The starting design was a 118-residue nanobody (VHH) directed at a DNA-binding response regulator from an Alphaproteobacteria bacterium. All structures and binding outcomes below come from prediction, and none from experiment. Residues are numbered sequentially along each chain, not by an antibody scheme.

Target sequence: MNNKVKKMRVLIIDQFDICREGMKAILLQMDEGCEFLEADTIEDGAALAASLDLDLIIIDLDVPEIGSIGMLHKIETSGLKDNIVLFSTLEDYAVMHKAYRMGISAFIAERTKKEITISVFQIVLAGGKYFSPEVISGIPYFESQSSTSRFLVTTEEAPILSKRQFDVLRLLAEGKPNKVIARELNIATGTVKVHIAGILKSLKATNRTQAVSIANHINIL

Starting nanobody: QVKLEESGGGLVQAGGSLRLSCAASGSISSINFIGWFRQAPGKEREFVADILWSGDITYYADSVKGRFTIYRDNYKNTVYLQMNSLKPEDTAVYYCNAVVGVIILEYWGQGTQVTVSS

Predicted structure:
Amino acid sequence: MNNKVKKMRVLIIDQFDICREGMKAILLQMDEGCEFLEADTIEDGAALAASLDLDLIIIDLDVPEIGSIGMLHKIETSGLKDNIVLFSTLEDYAVMHKAYRMGISAFIAERTKKEITISVFQIVLAGGKYFSPEVISGIPYFESQSSTSRFLVTTEEAPILSKRQFDVLRLLAEGKPNKVIARELNIATGTVKVHIAGILKSLKATNRTQAVSIANHINIL
Amino acid sequence: QVKLEESGGGLVQAGGSLRLSCAASGSISSINFIGWFRQAPGKEREFVADILWSGDITYYADSVKGRFTIYRDNYKNTVYLQMNSLKPEDTAVYYCNAVVGVIILEYWGQGTQVTVSS
């Protein structure tokens, strides 16, 4: 791929300057030429975005005086429509469900490791969607004051798998041997082996059984 | 992979009722939520209702609240959409949709036609 790819342009909406600086540092590791737009509020961010094409819009959902549902409402009525990535601490299913149905591209827990965060941005830029494991687990979490509080401890990286690698992984999880996988996907057995090697690398697995176990644990199956 | 099989569509008079069914099979433990979309001729597919796979939490589009009820039969891995007080504007192909995994994949049924005559 040649070096003429257009620079990534990102809008960061976060009320705290130091948090925006942290996010810029992460994005610069992905793309040294990344251009940043910054806003404290949804309204100011939307005004900036109205005249521009953006690759990512990164929003901190934790604004105590407004709350997560209130923030989603502001986003929904704002006209923001590029790839939106939300950061938050702990959300209940109503918040995460609304975010998904609004067309939000990703929801990332704020305690997520930098390397996983970068992987999620890459997924979103490739047209994928990522929602944190607590939404996928089906267990309700309440973010309210003292009624219920549960923190998802995450040490797992969010892997990047190609569409074909995911197709192979899914069939591995069904227990199918390489020849069967090759036949079902209409590809050579040698090609299946190459995809498996890529899957092992991406999941940091030592064998196919461990890869399936890891994939189930992080709910990408 | 998740497979969705829909049934229950048909022709009904305005004010009438229908119940749609969606039987889920395959890797159903990885389903996050499952529900219904609809698409009328010449219109975009729109959300109708869904339910968290774990059970009792449901969501509805404003246009169907109070008239439609989504529920799950835990025994049969089947999701139902009870549609009451049907209006001609409810005429559409109804699709079952399952949202699966952390890196999100969506599965769709074949669609079932609902026609509400005036």

The nanobody sat mainly against a target helix bearing Y93, H97, Y100 and R101. Its F33, in CDR1, lay on target H97 and Y100, while framework residues F37 and F47 met target R101. In CDR2, D50 formed a hydrogen bond with target H97 and a salt bridge with R101, and L52 and Y59 rested on target Y93 and H97, respectively.

CDR3 ran alongside a target loop, with binder V102 and I104 making backbone hydrogen bonds to target F131 and K129. Binder I103 reached target I123, and binder V99, I104 and E106 gathered around target Y100.

## Mutant 1: F33→E

The binder's F33, in CDR1, lay against the rings of target H97 and Y100. With glutamate there, predicted binding was greatly reduced, and the starting design remained the running best. The mutant could not be placed reliably on the target. A charged side chain was probably a poor substitute for a broad nonpolar ring between these aromatic neighbors.

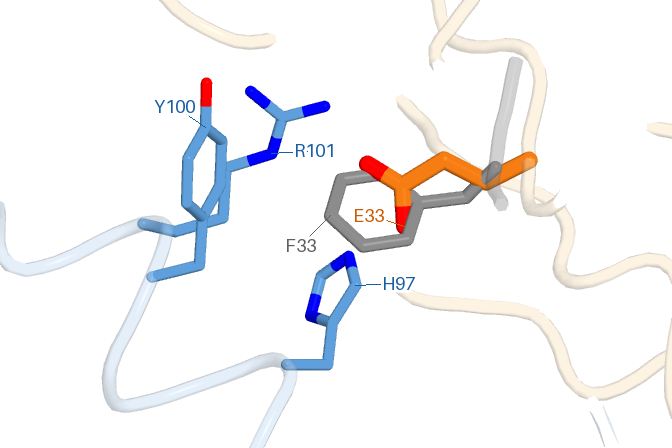
F33→E laid onto the earlier pose beside target H97, Y100 and R101, with the old side chain gray, the new one orange and target residues blue. In every panel, a dashed line is a polar contact in that particular model; the discussion ignores those that don't recur across predictions.

## Mutant 2: S54→M/V102→F/L105→V

In CDR2, S54 hydrogen-bonded to the backbone of target G138. In CDR3, V102 touched target Y130 and I136 and paired with the F131 backbone, while L105 had no lasting contact. Computed binding went up, and all three swaps entered the running best.

The nanobody settled a little differently. M54 gave up the hydrogen bond and only grazed target P140, V105 stayed clear, and F102 added target P133 to the valine's contacts. The larger ring may have covered this nonpolar patch better, but the swaps were not separated here.

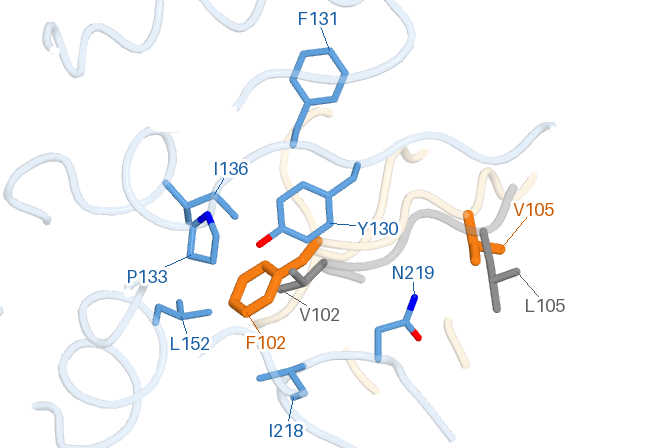
V102→F and L105→V, with target residues including Y130, F131, P133 and I136.

## Mutant 3: S30→I

S30, in CDR1, only brushed target N216. Predicted binding was essentially unchanged by isoleucine, and the swap was not kept. I30 found no regular partner, and in the altered pose binder N32 and F102 both lost contact with target I136. Position 30 seemed too peripheral for added hydrophobic bulk to matter.

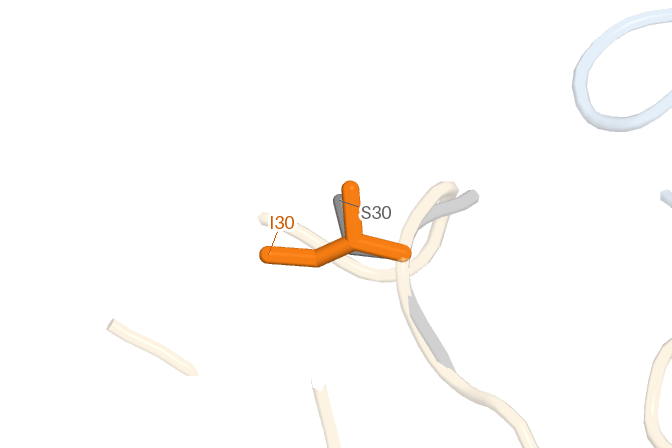
S30→I, with the old binder laid onto the new pose and no target residue near enough to draw.

## Mutant 4: I104→D

The CDR3 residue I104 nestled against target Y100, K129 and F131, and its backbone bonded to that of K129. The swap was computed to be strongly unfavorable and was discarded. No dependable complex emerged. Although aspartate might in principle pair with the lysine, this largely aromatic site probably needed a hydrophobic side chain and penalized a buried charge.

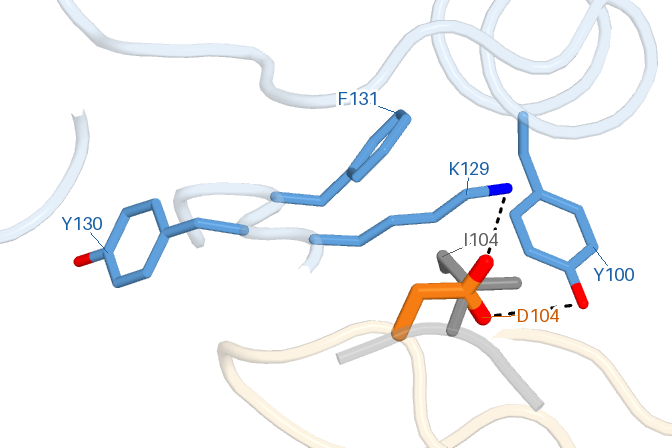
I104→D among target Y100, K129, Y130 and F131.

## Mutant 5: F33→K/L52→D/G101→T

Binder F33 now touched target Y93, M96, H97 and Y100. L52, in CDR2, leaned on target Y93, and G101, in CDR3, had no consistent partner. This mutant was predicted to bind far more weakly, so none of its swaps was kept. Its position on the target was uncertain. Losing the ring at 33 was a plausible cause, given mutant 1, though the other two swaps may have contributed.

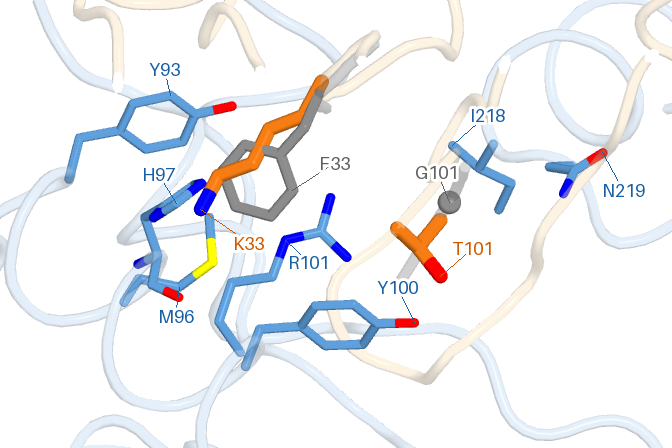
F33→K and G101→T laid onto the earlier pose, near target residues including Y93, M96, H97, Y100 and R101.

## Mutant 6: Y59→F

Y59, in CDR2, rested on target H97, and the swap removed only its hydroxyl group. The predicted effect was positive, making this the running best. As the binder repositioned, F59 touched target Y93 and A94 as well as H97. A wholly nonpolar ring may have sat more comfortably on the helix, with no hydroxyl needing water or a hydrogen-bond partner.

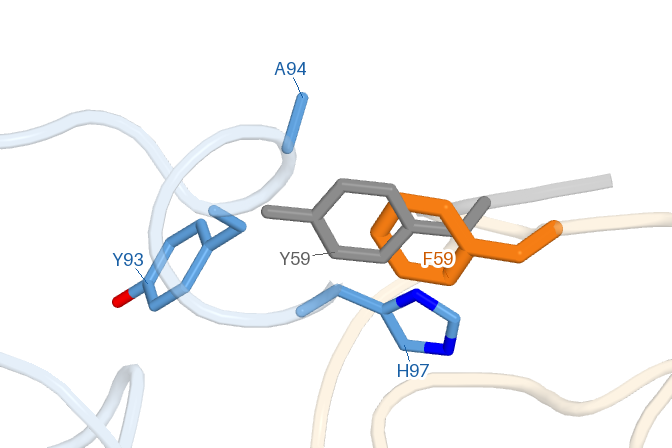
Y59→F beside target Y93, A94 and H97.

## Mutant 7: F102→V

This swap restored the original CDR3 residue, replacing a phenylalanine that touched target Y130, P133 and H217 and bonded to the F131 backbone. Computed binding stayed about level, and the running best kept F102. In a shifted pose, valine lost target H217 but preserved the other contacts. In this background the smaller side chain appeared sufficient, which cautioned against crediting mutant 2's gain to the ring alone.

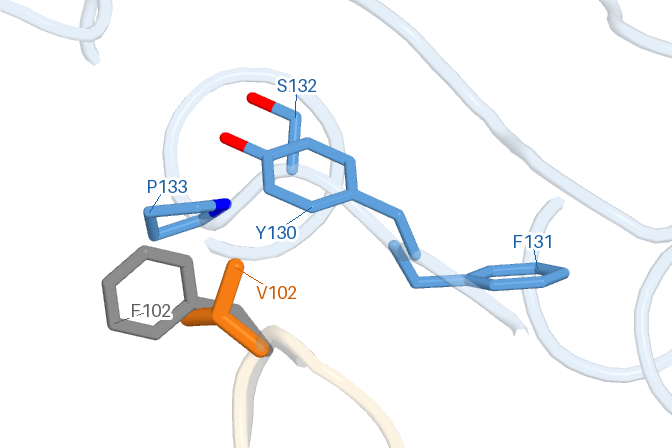
F102→V near target Y130, F131, S132 and P133, with the old binder laid onto the new pose.

## Mutant 8: L52→R

The binder's L52, in CDR2, had a single partner, target Y93. With arginine in its place, the nanobody was predicted to bind more tightly, and R52 was carried forward in the running best.

R52 still lay against Y93, but the binder moved, and its F33 picked up contacts with target Y100 and R101. Arginine can lay its long chain and flat, charged tip along a tyrosine ring. The gain may have come from that, from the better seating of F33, or from both.

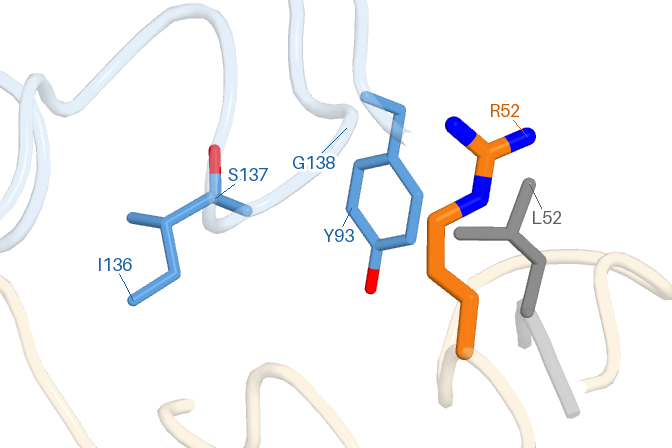
L52→R with target Y93, I136, S137 and G138.

## Mutant 9: F102→V

The same reversal was now made with R52 present. Binder F102 touched target Y130 and P133 and kept its backbone bond to F131. This time computed binding went down, and phenylalanine stayed.

Valine retained all those partners, and the pose changed enough for binder N32 to gain a backbone hydrogen bond with target Y93. The contacts thus did not explain the decline. Taken with mutant 7, it suggested that the ring's value depended on the rest of the binder.

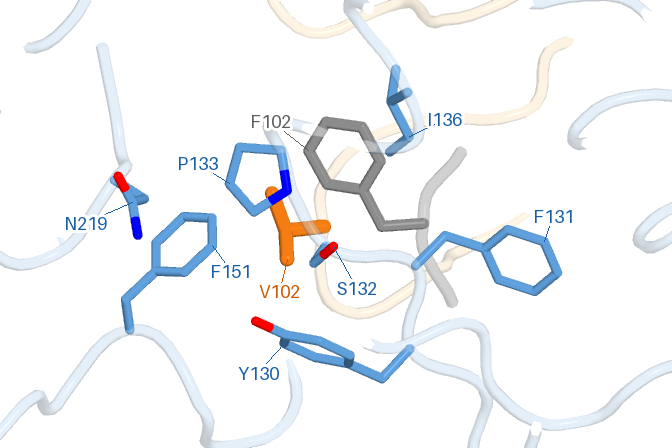
F102→V with target residues including Y130, F131, P133 and I136.

## Mutant 10: S30→I/N32→F/F59→Y

In CDR1, S30 had no stable contact and N32 lay against target I136. In CDR2, F59 covered target Y93, A94 and H97. The predicted effect was strongly negative, and the running best stood.

In the rearranged complex, I30 skimmed target N216, F32 met target P133 instead of I136, and binder F33 traded target I136 for Y93. Y59 had the same partners as F59, so reaching them did not require phenylalanine. Since isoleucine at 30 had been neutral earlier, the bulk at 32 and the restored hydroxyl were the likelier causes, but neither was isolated here.

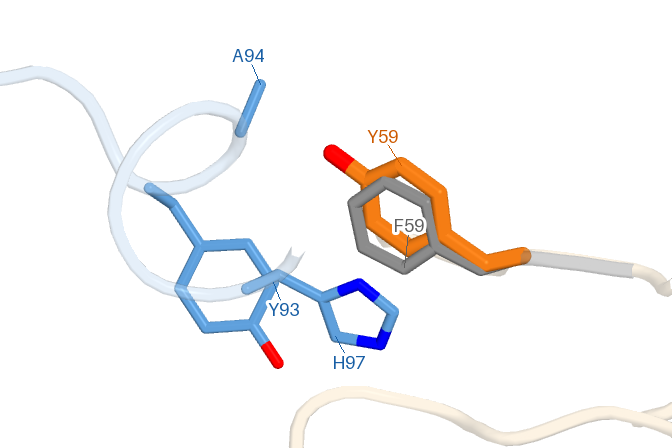
F59→Y by target Y93, A94 and H97, with the old binder laid onto the new pose.

## Mutant 11: S29→N

S29, in CDR1, made only glancing contact with target S213. The swap left predicted binding much as it was and was not adopted. N29 did form a hydrogen bond with S213, involving the backbone. At the rim of an interface, such a bond may do little more than replace one to water.

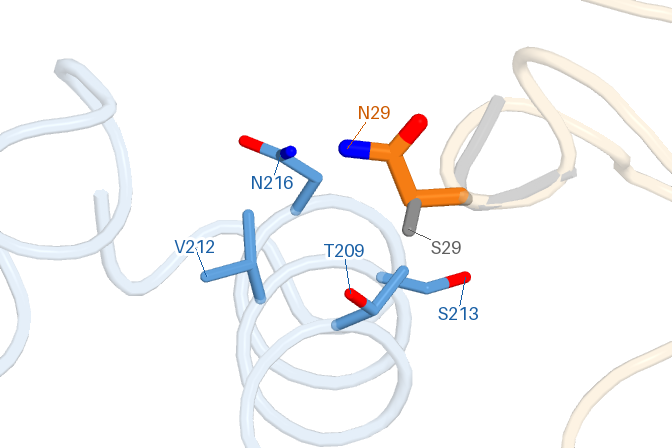
S29→N near target T209, V212, S213 and N216, with the old binder laid onto the new pose.

## Mutant 12: D50→N

D50, in CDR2, lay against target H97, hydrogen-bonded to it and formed a salt bridge with target R101. Computed binding fell sharply with asparagine, so aspartate was retained. The prediction gave no trustworthy docking. Asparagine has nearly the same size and shape but no charge, which pointed to the salt bridge, and perhaps the bond to histidine, as an anchor.

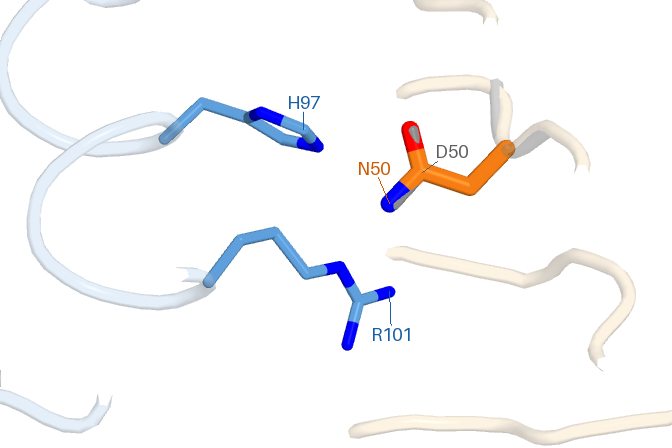
D50→N laid onto the earlier pose beside target H97 and R101.

## Mutant 13: G101→R/F102→L/I104→S

All three swaps fell in CDR3. Binder G101 just reached target I136, F102 lay on target Y130 and P133, and I104 touched target Y100, K129, F131 and I136. The latter two also made the loop's backbone bonds to the target. Predicted binding was severely reduced, and the mutant was dropped. No binding mode could be assigned with confidence. Serine probably left the hydrophobic site at 104 underfilled, though replacing the flexible glycine or the ring could also have hurt.

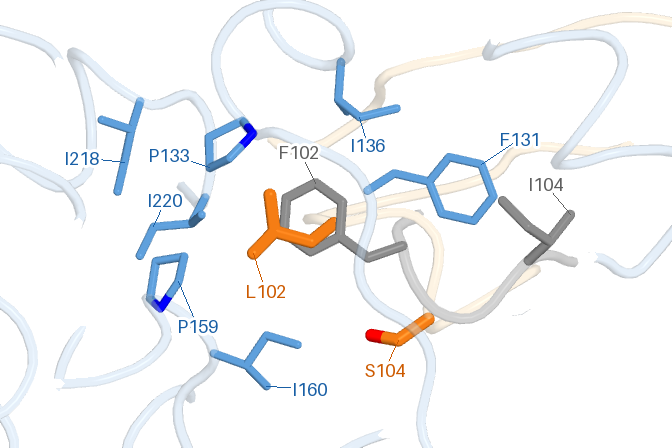
F102→L and I104→S, with target residues including F131, P133 and I136.

## Mutant 14: F33→I/I104→W/E106→V

Binder F33 spanned target M96, H97, Y100, R101 and I136. In CDR3, I104 sat between target Y100 and the loop bearing K129 and F131, and E106 hydrogen-bonded to Y100. The combination was computed to be highly unfavorable and went no further. The complex was too uncertain to read contacts from. All three new residues were hydrophobic, but a lost ring, an oversized tryptophan or a missing hydrogen bond could each have spoiled the fit around target Y100.

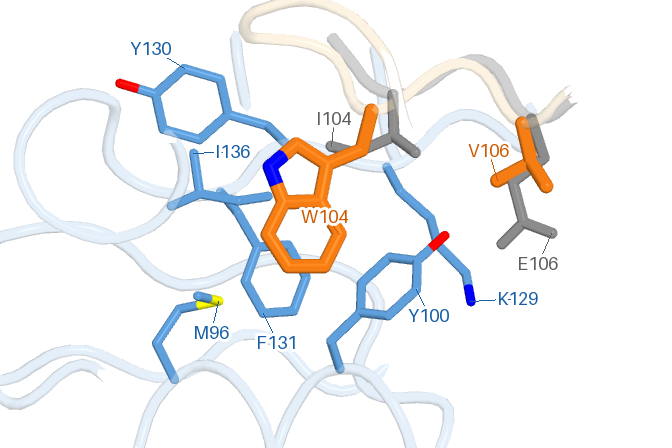
I104→W and E106→V laid onto the earlier pose, near target residues including Y100, K129, Y130 and F131.

## Mutant 15: I31→K

I31, in CDR1, had no persistent contact with the target. The lysine mutant was predicted to bind much more weakly, leaving the running best in place. It had no well-defined position on the target, and lost contacts could not account for that. The isoleucine may have supported the shape of CDR1, and with it the placement of neighboring N32 and F33.

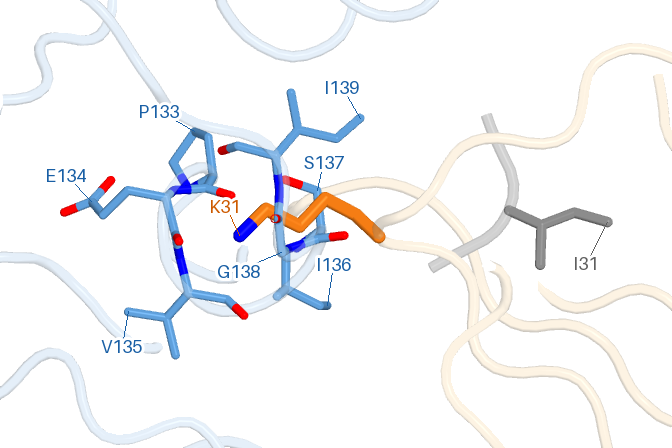
I31→K laid onto the earlier pose, near the target stretch from P133 to I139.

## Mutant 16: F33→L/F59→T/F102→Q

These swaps replaced one phenylalanine in each CDR. F33 lay across target M96, H97, Y100, R101 and I136, F59 on target Y93, A94 and H97, and F102 on target Y130 and P133. Computed binding went down steeply, and all three rings stayed. The mutant could not be docked convincingly. It probably lost too much nonpolar surface, although each swap's share was unknown.

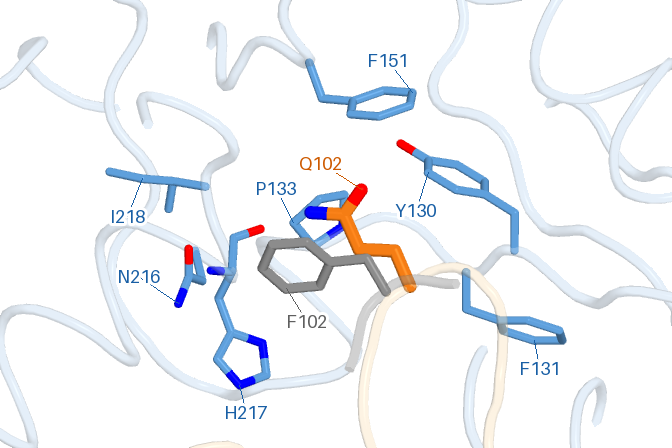
F102→Q laid onto the earlier pose, with target residues including Y130, F131 and P133.

## Mutant 17: G101→R/I103→E/E106→F

Within CDR3, G101 lightly touched target I136, I103 rested on target I123, and E106 hydrogen-bonded to target Y100. The predicted effect was large and negative, so the running best was unaltered. No credible arrangement was found. Glutamate would have faced a hydrophobic partner, phenylalanine could not replace the hydrogen bond, and arginine may have crowded the loop. Any of these might have been responsible.

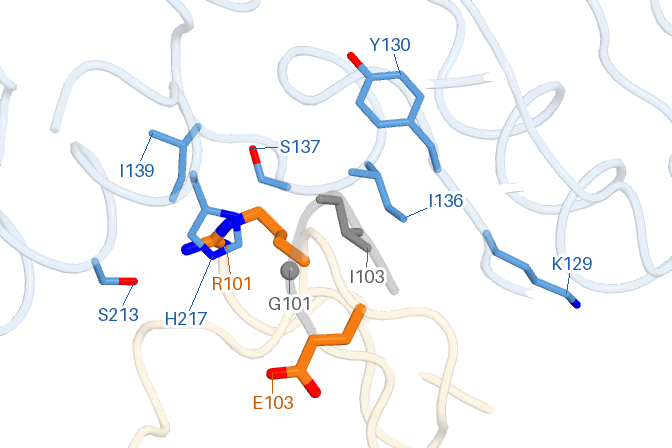
G101→R and I103→E laid onto the earlier pose, near target residues including K129, Y130, I136 and S137.

## Mutant 18: F33→V

Here F33 was changed alone, while in contact with target M96, H97, Y100, R101 and I136. Predicted binding was drastically reduced, and the swap was rejected. The prediction did not settle on a reliable complex. Because valine is nonpolar too, hydrophobicity alone seemed insufficient. The site probably needed the reach and flat face of the ring, which would fit every replacement tried there.

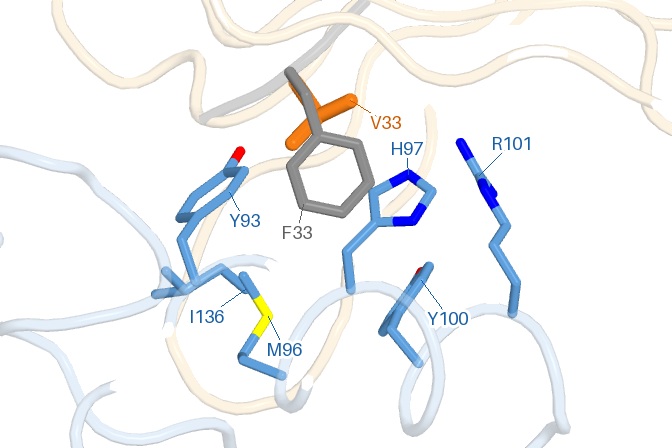
F33→V laid onto the earlier pose among target Y93, M96, H97, Y100, R101 and I136.

## The final design

The overall best was mutant 8, which carried L52→R/S54→M/Y59→F/V102→F/L105→V relative to the start. It was predicted to bind far more tightly than the starting nanobody, and its interface was modelled with confidence.

Final nanobody: QVKLEESGGGLVQAGGSLRLSCAASGSISSINFIGWFRQAPGKEREFVADIRWMGDITFYADSVKGRFTIYRDNYKNTVYLQMNSLKPEDTAVYYCNAVVGFIIVEYWGQGTQVTVSS

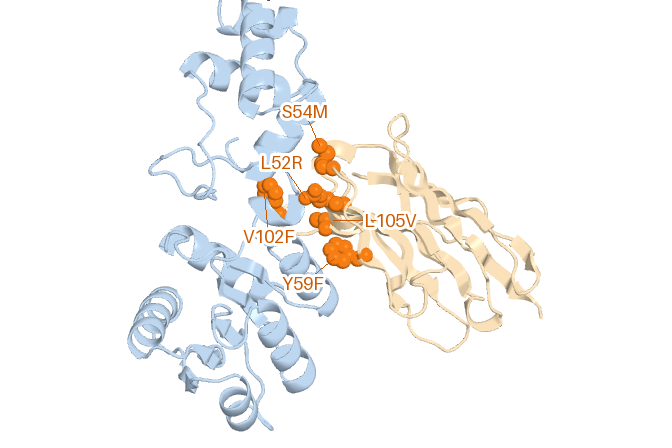
The whole final complex, with the target pale blue, the binder pale orange and the side chains that differ from the start as orange spheres.

## What the predictions favored

On the target helix, the predictions favored an aromatic ring at binder position 33, against H97 and Y100, and a negative charge at binder position 50, paired with target R101. Around target Y93 they preferred arginine to leucine at 52 and phenylalanine to tyrosine at 59. Framework F37 and F47 also met target R101 but were never varied.

Along the target's K129 to F131 loop, they favored a CDR3 that kept its backbone hydrogen bonds, with isoleucine at 104 and, once R52 was present, phenylalanine at 102. Binder G101, I103 and E106 seemed prudent to keep, though they were only changed in combinations. The swaps at 29 and 30 offered no predicted gain, and those at 54 and 105 were never assessed separately.

The changes to avoid, by these predictions, were a small or charged residue at 33, an acid at 104, loss of the charge at 50, and lysine at 31, even though the isoleucine it replaced made no steady contact with the target.